Biochemist: The target sequence, from tetratricopeptide repeat protein 28 of Osteoglossocephalai, is: MKLDKSPFVVVSVIGQELLTASHQGASVVVLEAALKIGTCSLKLRGSVFSALSSAYWSLGNTEKSISYMQQDLEVAKTLGEQELDTCE

The starting binder is a nanobody: QVQLQESGGGLVQAGGSLRLSCAASGTTISIYNVGWYRQAPGKERELVAGINTGGIPLYADSVKGRFTISRDNAKNTVYLQMNSLKPEDTAVYYCAVYSGPSPGLPRGALYWGQGTQVTVSS

Predicted complex (target, then binder):
Amino acid sequence: MKLDKSPFVVVSVIGQELLTASHQGASVVVLEAALKIGTCSLKLRGSVFSALSSAYWSLGNTEKSISYMQQDLEVAKTLGEQELDTCE
Amino acid sequence: QVQLQESGGGLVQAGGSLRLSCAASGTTISIYNVGWYRQAPGKERELVAGINTGGIPLYADSVKGRFTISRDNAKNTVYLQMNSLKPEDTAVYYCAVYSGPSPGLPRGALYWGQGTQVTVSS
Repeated sequence: MKLDKSPFVVVSVIGQELLTASHQGASVVVLEAALKIGTCSLKLRGSVFSALSSAYWSLGNTEKSISYMQQDLEVAKTLGEQELDTCE
Repeated sequence: QVQLQESGGGLVQAGGSLRLSCAASGTTISIYNVGWYRQAPGKERELVAGINTGGIPLYADSVKGRFTISRDNAKNTVYLQMNSLKPEDTAVYYCAVYSGPSPGLPRGALYWGQGTQVTVSS
């Protein structure tokens, strides 16, 4: 793994790989840690919201799933208006 | 050619019930996360209910306890049973399917139906 990737990218990739492997409980822990690290990229933040929504839905926590779906929707709306992710 | 066809909409008195259907052709609906959305005039399209491939339903707070989503894989159809309808439920209702690990509602939708009108009079 290259050291020149941001901590957010490293942690979020790990979390999304856990989700793909059906480790939904571990995935939410790692993906929420990525959100605490933070990123200025709306595109990257949106992808983490989408993954968290899916993970929580599979775990039966529909309230958190919907909350992340709404946050992902707001990101997509903002990106449609800007056309560019100004940080990345 | 994949198509989603909504049906079951109409005019109903407040307190009444309707059952919406989303019938799929050209695909197997059970391989998708499926969502019901609604859009009232002048408002943005909003999530009402969803059912994932594992059969776990989710509901917006505004419909929880009143609406039930289900699917019948033999009929390749997803249903939305709407009870205790209110004038605020008046909207065009759309079904949508999503593939992949992302829930994707509404940003990840692969296919949308054309919509069915639900009108609830007071």

Where do they meet?

Structural biologist: On a mostly helical surface. All structures and binding effects here are computed, not measured. Numbering runs sequentially along each chain rather than by an antibody scheme.

Target Trp57 is surrounded by the binder's Asn33 in CDR1, Asn52, Ile56 and Leu58 in CDR2, and Leu105 in CDR3. CDR3 also reaches target Ser54, Met69, Leu73 and Ala76. Binder Arg107 forms a salt bridge with target Asp72, and framework Glu44 with target Lys77.

Biochemist: In CDR2, Ile56 lies against target Trp57 and Ser58, with a backbone hydrogen bond to Trp57. Binder Leu58 touches target Trp57, Thr62, Ile66 and Met69. Should Ile56→Leu/Leu58→Val go into affinity maturation?

Structural biologist: No, it is predicted to undermine binding severely, so the starting design remains the running best. The variant has no reliable placement on the target. Both positions stay hydrophobic, which suggests that shape or reach matters at one or both.

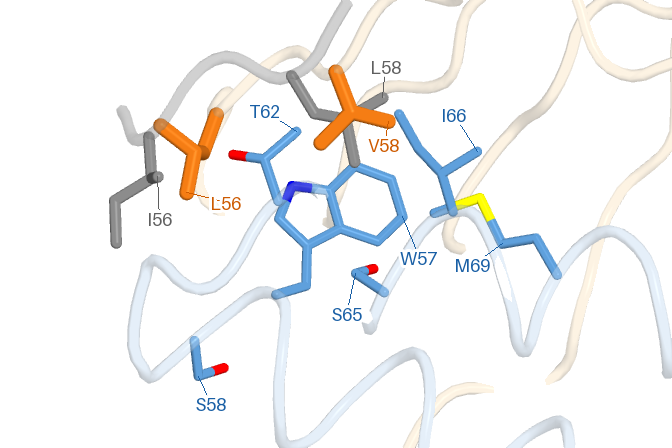
Ile56→Leu/Leu58→Val, with old side chains in gray, new ones in orange, and target residues including Trp57, Ile66 and Met69 in blue. Here and below, any dashes link polar atoms that lie close in one sampled model; the text follows the consensus of the predictions, so the two can differ.

Biochemist: In CDR3, Pro103 grazes target Ser50, and Leu105 rests on target Trp57 and Met69. Does Pro103→Val/Leu105→Arg outperform the running best?

Structural biologist: Yes, by a wide predicted margin, and both changes carry forward. The binder shifts, and Val103 takes over target Trp57 and Met69. Arg105 replaces binder Arg107 in the salt bridge to target Asp72, hydrogen-bonds to that residue's backbone and touches target Ala76. Binder Ser102 gains a hydrogen bond to target Ser53. The pair may divide the work well, with valine on the nonpolar patch and arginine by the acid.

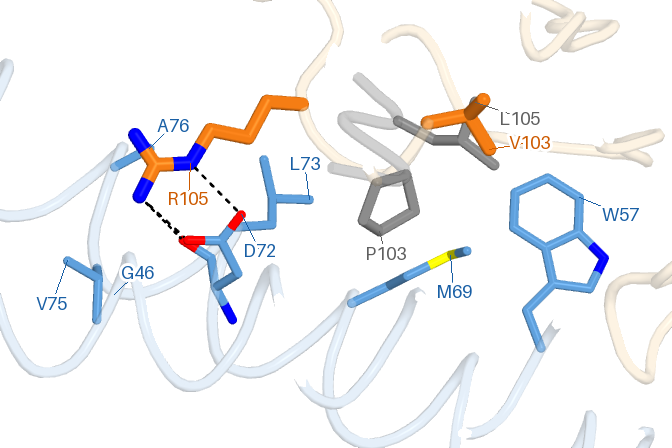
Pro103→Val/Leu105→Arg beside target Trp57, Met69, Asp72 and Ala76.

Biochemist: Val103 now sits on target Trp57 and Met69, while CDR2's Ile51 only brushes that tryptophan. What happens to binding with Ile51→Ala/Val103→Leu?

Structural biologist: Predicted binding decreases sharply, and the pair is dropped. No dependable complex emerges to explain it. Leucine might fit the patch poorly, or alanine might remove internal support for CDR2.

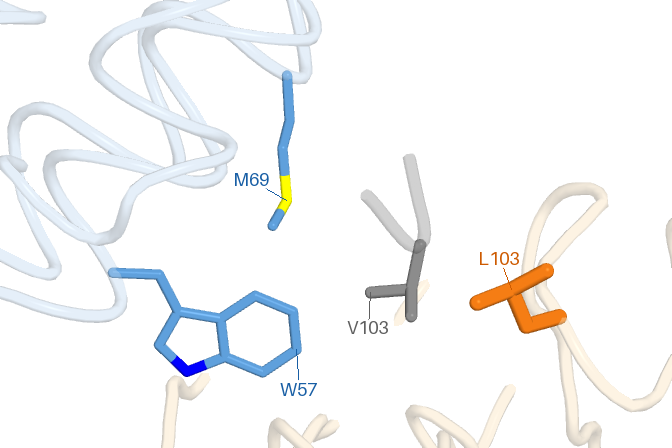
Val103→Leu laid onto the earlier design's pose, with target Trp57 and Met69.

Biochemist: CDR3's Pro101 makes a backbone hydrogen bond to target Ser54, and binder Ile51 still skims target Trp57. Should Ile51→Trp/Pro101→Lys go in?

Structural biologist: No, it seems to undermine modelled binding badly, leaving no trustworthy arrangement to inspect. Tryptophan could crowd the nanobody's own fold, and losing proline could loosen CDR3, but this round cannot separate them.

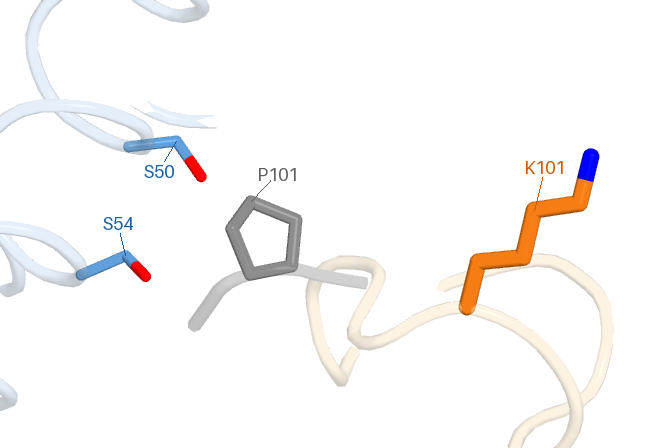
Pro101→Lys laid onto the earlier design's pose, near target Ser50 and Ser54.

Biochemist: CDR1's Asn33 leans on target Trp57, and CDR3's Ser102 hydrogen-bonds to target Ser53. Does Asn33→Phe/Ser102→Ala beat the running best?

Structural biologist: No, it is predicted to underperform. Phe33 still meets target Trp57, but Ala102 only grazes target Ser50 and Asp72, and binder Pro101 loses its backbone hydrogen bond. Removing the serine hydroxyl plausibly weakens the loop's anchoring, though phenylalanine may contribute to the loss.

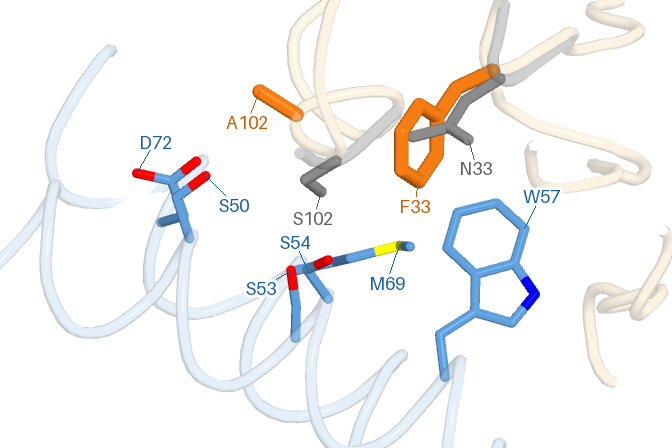
Asn33→Phe/Ser102→Ala with target Ser50, Ser53, Ser54, Trp57 and Asp72.

Biochemist: In CDR2, Gly50 has marginal contact with target Trp57, and Tyr59 with target Ile66. What does Gly50→Arg/Tyr59→Gln do to binding?

Structural biologist: Computed binding falls steeply, so neither is kept. Without a credible docked structure, I can only suggest that arginine needs more room than this glycine position offers.

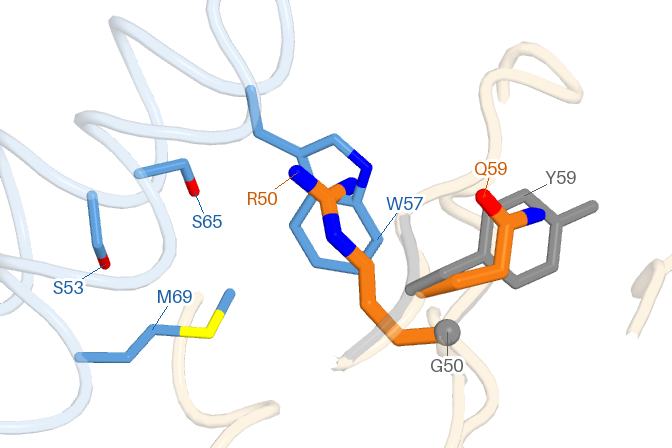
Gly50→Arg/Tyr59→Gln laid onto the earlier design's pose, with target Ser53, Trp57, Ser65 and Met69.

Biochemist: Binder Gly50 hardly reaches target Trp57, whereas binder Leu58 lies against target Trp57, Thr62, Ile66 and Met69. Does Gly50→Arg/Leu58→Phe belong in the design?

Structural biologist: No, it is expected to weaken binding greatly, and its placement is again uncertain. Arg50 is the shared suspect in these two rounds, but it is not tested alone, and phenylalanine could also crowd the interface.

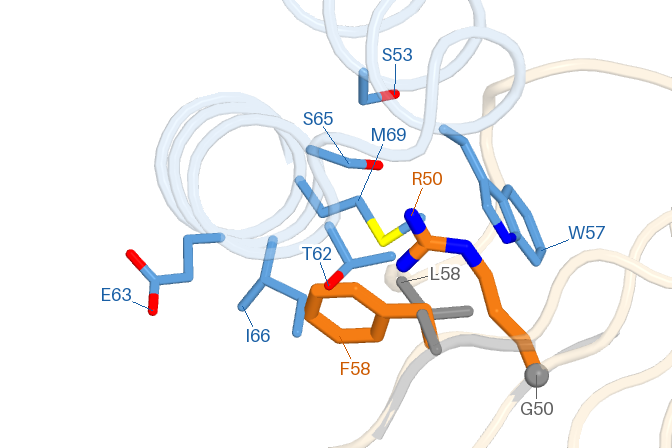
Gly50→Arg/Leu58→Phe laid onto the earlier design's pose, with target Trp57, Thr62, Ile66 and Met69.

Biochemist: Binder Ser102 has that hydrogen bond to target Ser53. Does Ser102→Asn outperform the running best?

Structural biologist: Yes, it outperforms in the predictions and becomes the running best. Asn102 hydrogen-bonds to target Ser50 and Ser53 and touches target Met69. Elsewhere, binder Lys64 gains a salt bridge with target Glu63. Asparagine reaches farther than serine, and its amide offers separate donor and acceptor groups, which probably suits this polar spot.

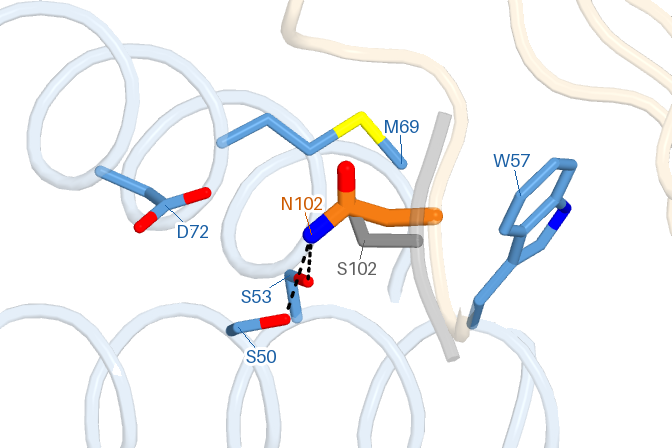
Ser102→Asn among target Ser50, Ser53, Met69 and Asp72.

Biochemist: In CDR3, Gly104 lightly touches target Met69 and Leu73, and Pro106 just reaches that leucine. If Gly104→Leu/Pro106→Leu is introduced, what happens to binding?

Structural biologist: Predicted binding increases, and both changes are kept. Leu104 settles against target Met69 and Gln70, while Leu106 makes no lasting target contact. Binder Asn102 now hydrogen-bonds to target Asp72 and the Met69 backbone, and binder Arg105 reaches target Leu73. Binder Glu44 and Lys64 lose their salt bridges, and Leu58 leaves target Met69. Added packing may outweigh those losses, although replacing proline could also help reshape the loop.

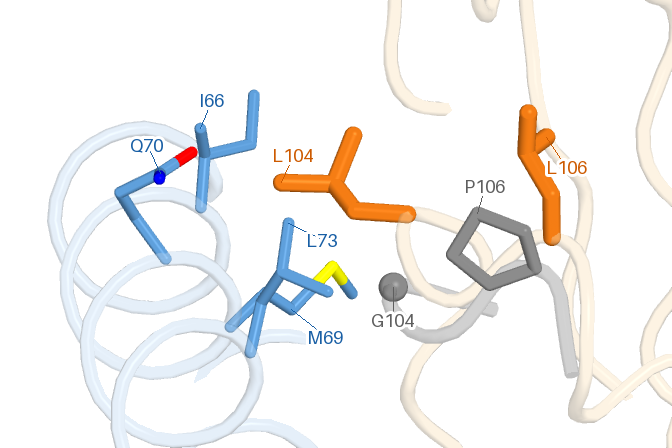
Gly104→Leu/Pro106→Leu beside target Ile66, Met69, Gln70 and Leu73.

Biochemist: So binder Asn102 engages target Met69 and Asp72, while binder Arg105 pairs with that aspartate and touches target Leu73. Should Asn102→Thr/Arg105→Leu go forward?

Structural biologist: No, it seems to undermine predicted binding severely. Thr102 merely brushes target Ser50, and Leu105 lies on target Met69 and Asp72. The binder shifts, its Arg107 regains the salt bridge and its Pro101 leaves target Ser54. Threonine probably cannot reproduce the amide's hydrogen bonds, though either change could contribute.

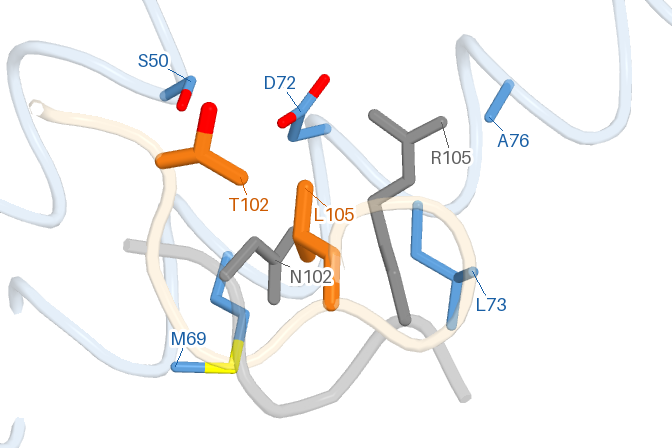
Asn102→Thr/Arg105→Leu with target Ser50, Met69, Asp72 and Leu73.

Biochemist: Binder Ile56 covers target Trp57 and Ser58, and binder Pro101 rests on target Ser54. Does Ile56→Tyr/Pro101→Asp outdo the running best?

Structural biologist: No, it is predicted to underperform badly. Tyr56 keeps the backbone hydrogen bond to target Trp57 but now lies against target Gly60, in a loop. Asp101 makes a backbone hydrogen bond to target Ser54. The binder moves, and its Asn102 loses target Met69 and Asp72, which likely costs more than the new contacts return.

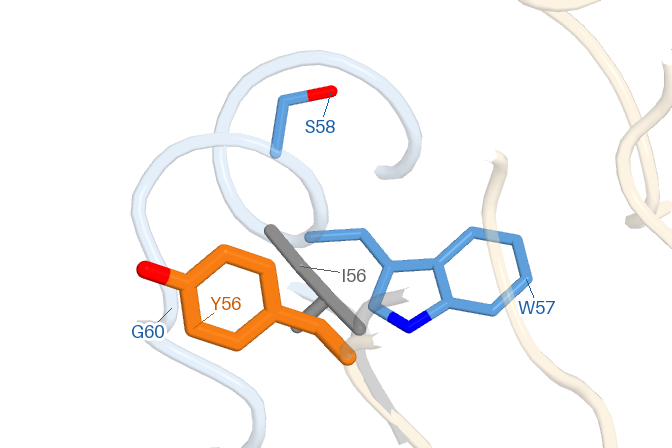
Ile56→Tyr near target Trp57, Ser58 and Gly60.

Biochemist: CDR1's Ile31 has no persistent target contact, and CDR3's Val103 touches target Trp57 and Met69. What happens with Ile31→Ser/Val103→Ile?

Structural biologist: Modelled binding stays about the same, and the running best stands. Ser31 remains off the interface, and Ile103 keeps valine's partners. Both valine and isoleucine branch at the beta carbon, which may preserve the fit.

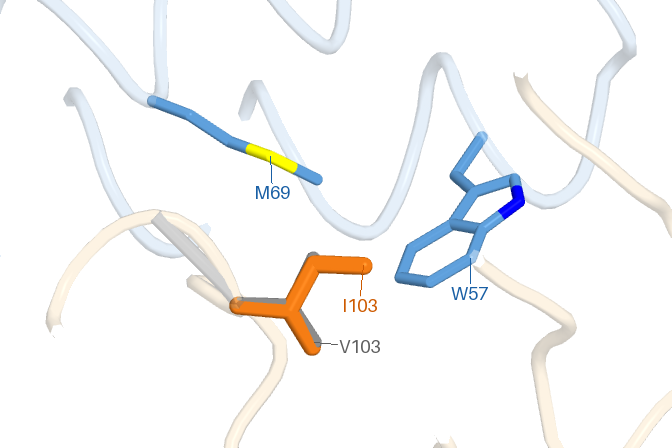
Val103→Ile with target Trp57 and Met69.

Biochemist: Binder Arg105 has its salt bridge to target Asp72 and lies against target Leu73. Should Arg105→Tyr go in?

Structural biologist: It is optional, since predicted binding seems unaffected, and arginine stays. Tyr105 retains target Leu73 without the salt bridge. Positive charge therefore looks dispensable here, perhaps because the ring's packing compensates.

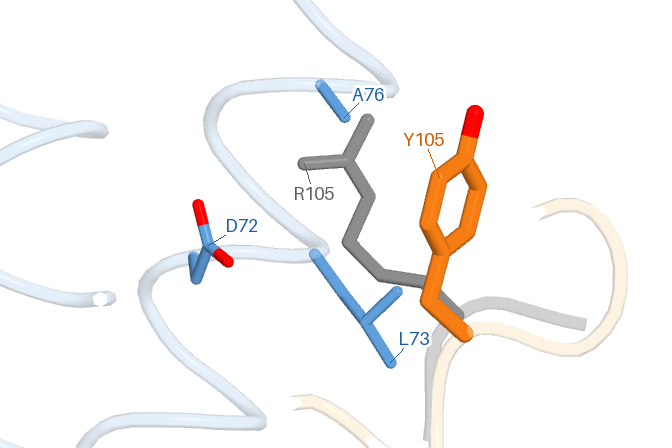
Arg105→Tyr beside target Asp72, Leu73 and Ala76.

Biochemist: Binder Asn102 touches target Met69 and hydrogen-bonds to its backbone and to target Asp72. Does Asn102→Gly outperform the running best?

Structural biologist: No, its computed binding is far weaker. Gly102 only skims target Ser54 and Trp57. This single change isolates the asparagine's importance, which probably comes from its hydrogen bonds and packing. Glycine may also make the loop floppier.

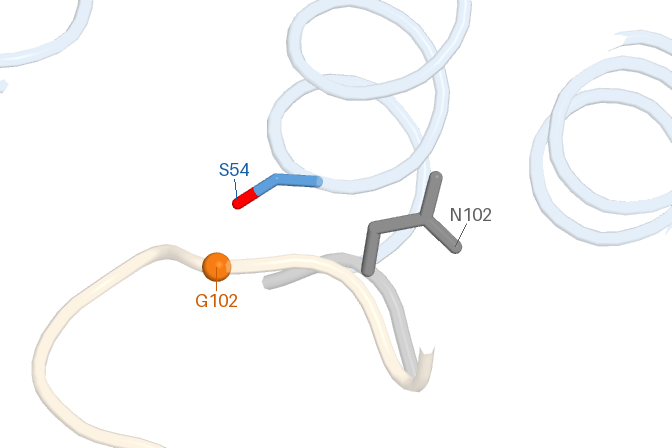
Asn102→Gly with target Ser54, the old binder laid onto the new pose.

Biochemist: Binder Leu104 meets target Met69 and Gln70, and binder Arg105 meets target Asp72 and Leu73. How does binding respond to Leu104→Met/Arg105→Glu?

Structural biologist: It is predicted to decrease, so the pair is left out. Met104 keeps the same partners, and Glu105 keeps target Leu73 but loses the salt bridge. Since tyrosine manages without that bridge, repulsion from target Asp72 is a likelier explanation, though methionine may share the blame.

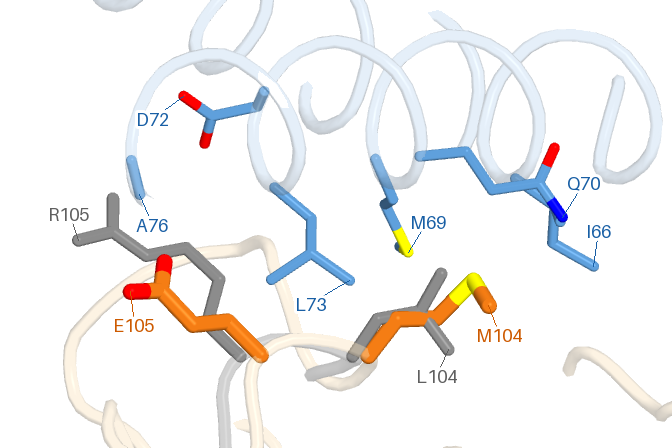
Leu104→Met/Arg105→Glu with target Met69, Gln70, Asp72 and Leu73.

Biochemist: Binder Pro101 sits against target Ser54. Should Pro101→Leu be included?

Structural biologist: No, it is expected to undermine binding. Leu101 touches the same serine, so the contacts do not explain the loss. Proline's restricted backbone may help hold CDR3 in shape.

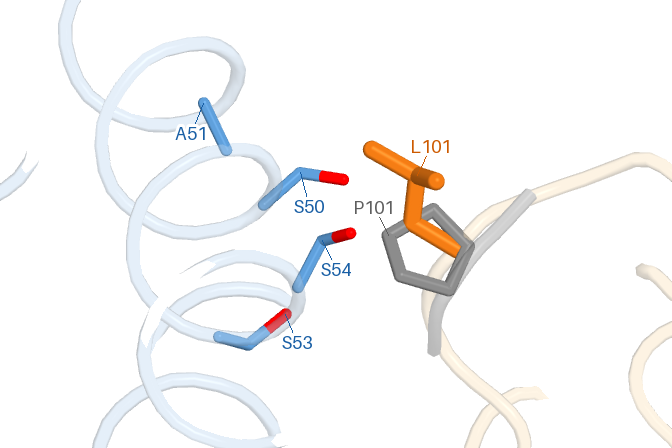
Pro101→Leu near target Ser50, Ala51, Ser53 and Ser54.

Biochemist: Binder Leu104 lies across target Met69 and Gln70. Does Leu104→His bind better than the running best?

Structural biologist: No, it underperforms in the predictions. His104 touches target Ile66 and Met69 but gives up Gln70, while binder Leu58 regains target Met69. A flat, more polar ring probably suits this surface less well than leucine.

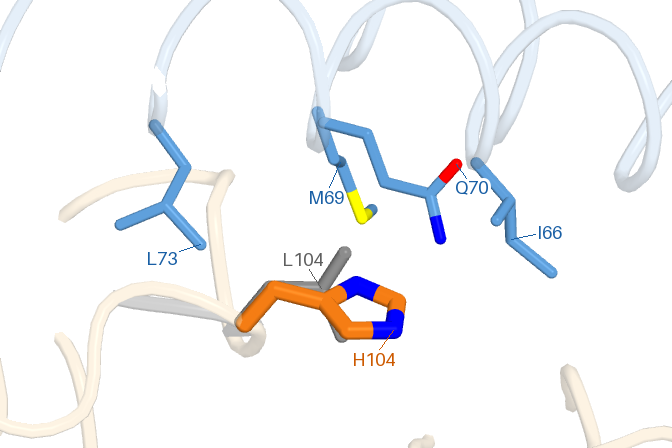
Leu104→His among target Ile66, Met69, Gln70 and Leu73.

Biochemist: Which design is best overall?

Structural biologist: The one carrying Ser102→Asn/Pro103→Val/Gly104→Leu/Leu105→Arg/Pro106→Leu, all in CDR3. Its interface is confidently modelled, and its predicted binding is far better than the starting design's.

Its sequence is: QVQLQESGGGLVQAGGSLRLSCAASGTTISIYNVGWYRQAPGKERELVAGINTGGIPLYADSVKGRFTISRDNAKNTVYLQMNSLKPEDTAVYYCAVYSGPNVLRLRGALYWGQGTQVTVSS

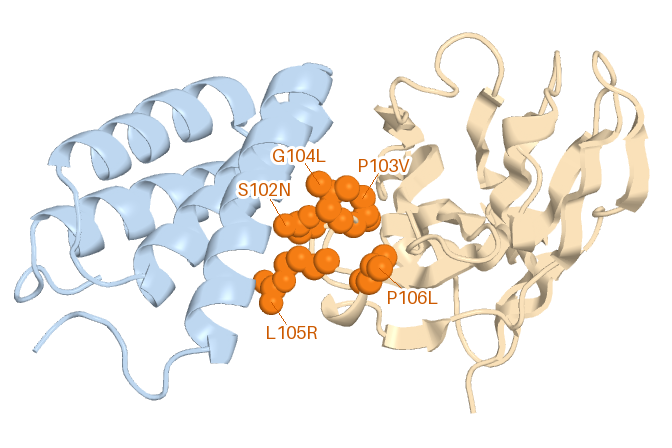
The whole final complex, with the target in pale blue, the binder in pale orange and side chains that differ from the start as orange spheres.

Biochemist: What does this target want from a binder?

Structural biologist: The predictions favor close packing around target Trp57 and Met69. Binder Asn33, Asn52, Ile56 and Leu58 surround the tryptophan, and a beta-branched valine or isoleucine at 103 spans both target residues. Along CDR3, they favor proline at 101, asparagine at 102 for hydrogen bonds to target Asp72 and the Met69 backbone, and leucine at 104 against target Met69 and Gln70. Position 105 takes arginine or tyrosine, both large enough to reach target Leu73.

The clearest things to avoid in the binder are glycine at 102, leucine at 101 and histidine at 104, each of which lowers predicted binding on its own. The predictions also discourage an acid at 105, arginine at 50, and the replacements tried for Ile51, Ile56 and Leu58, although that evidence comes only from paired changes.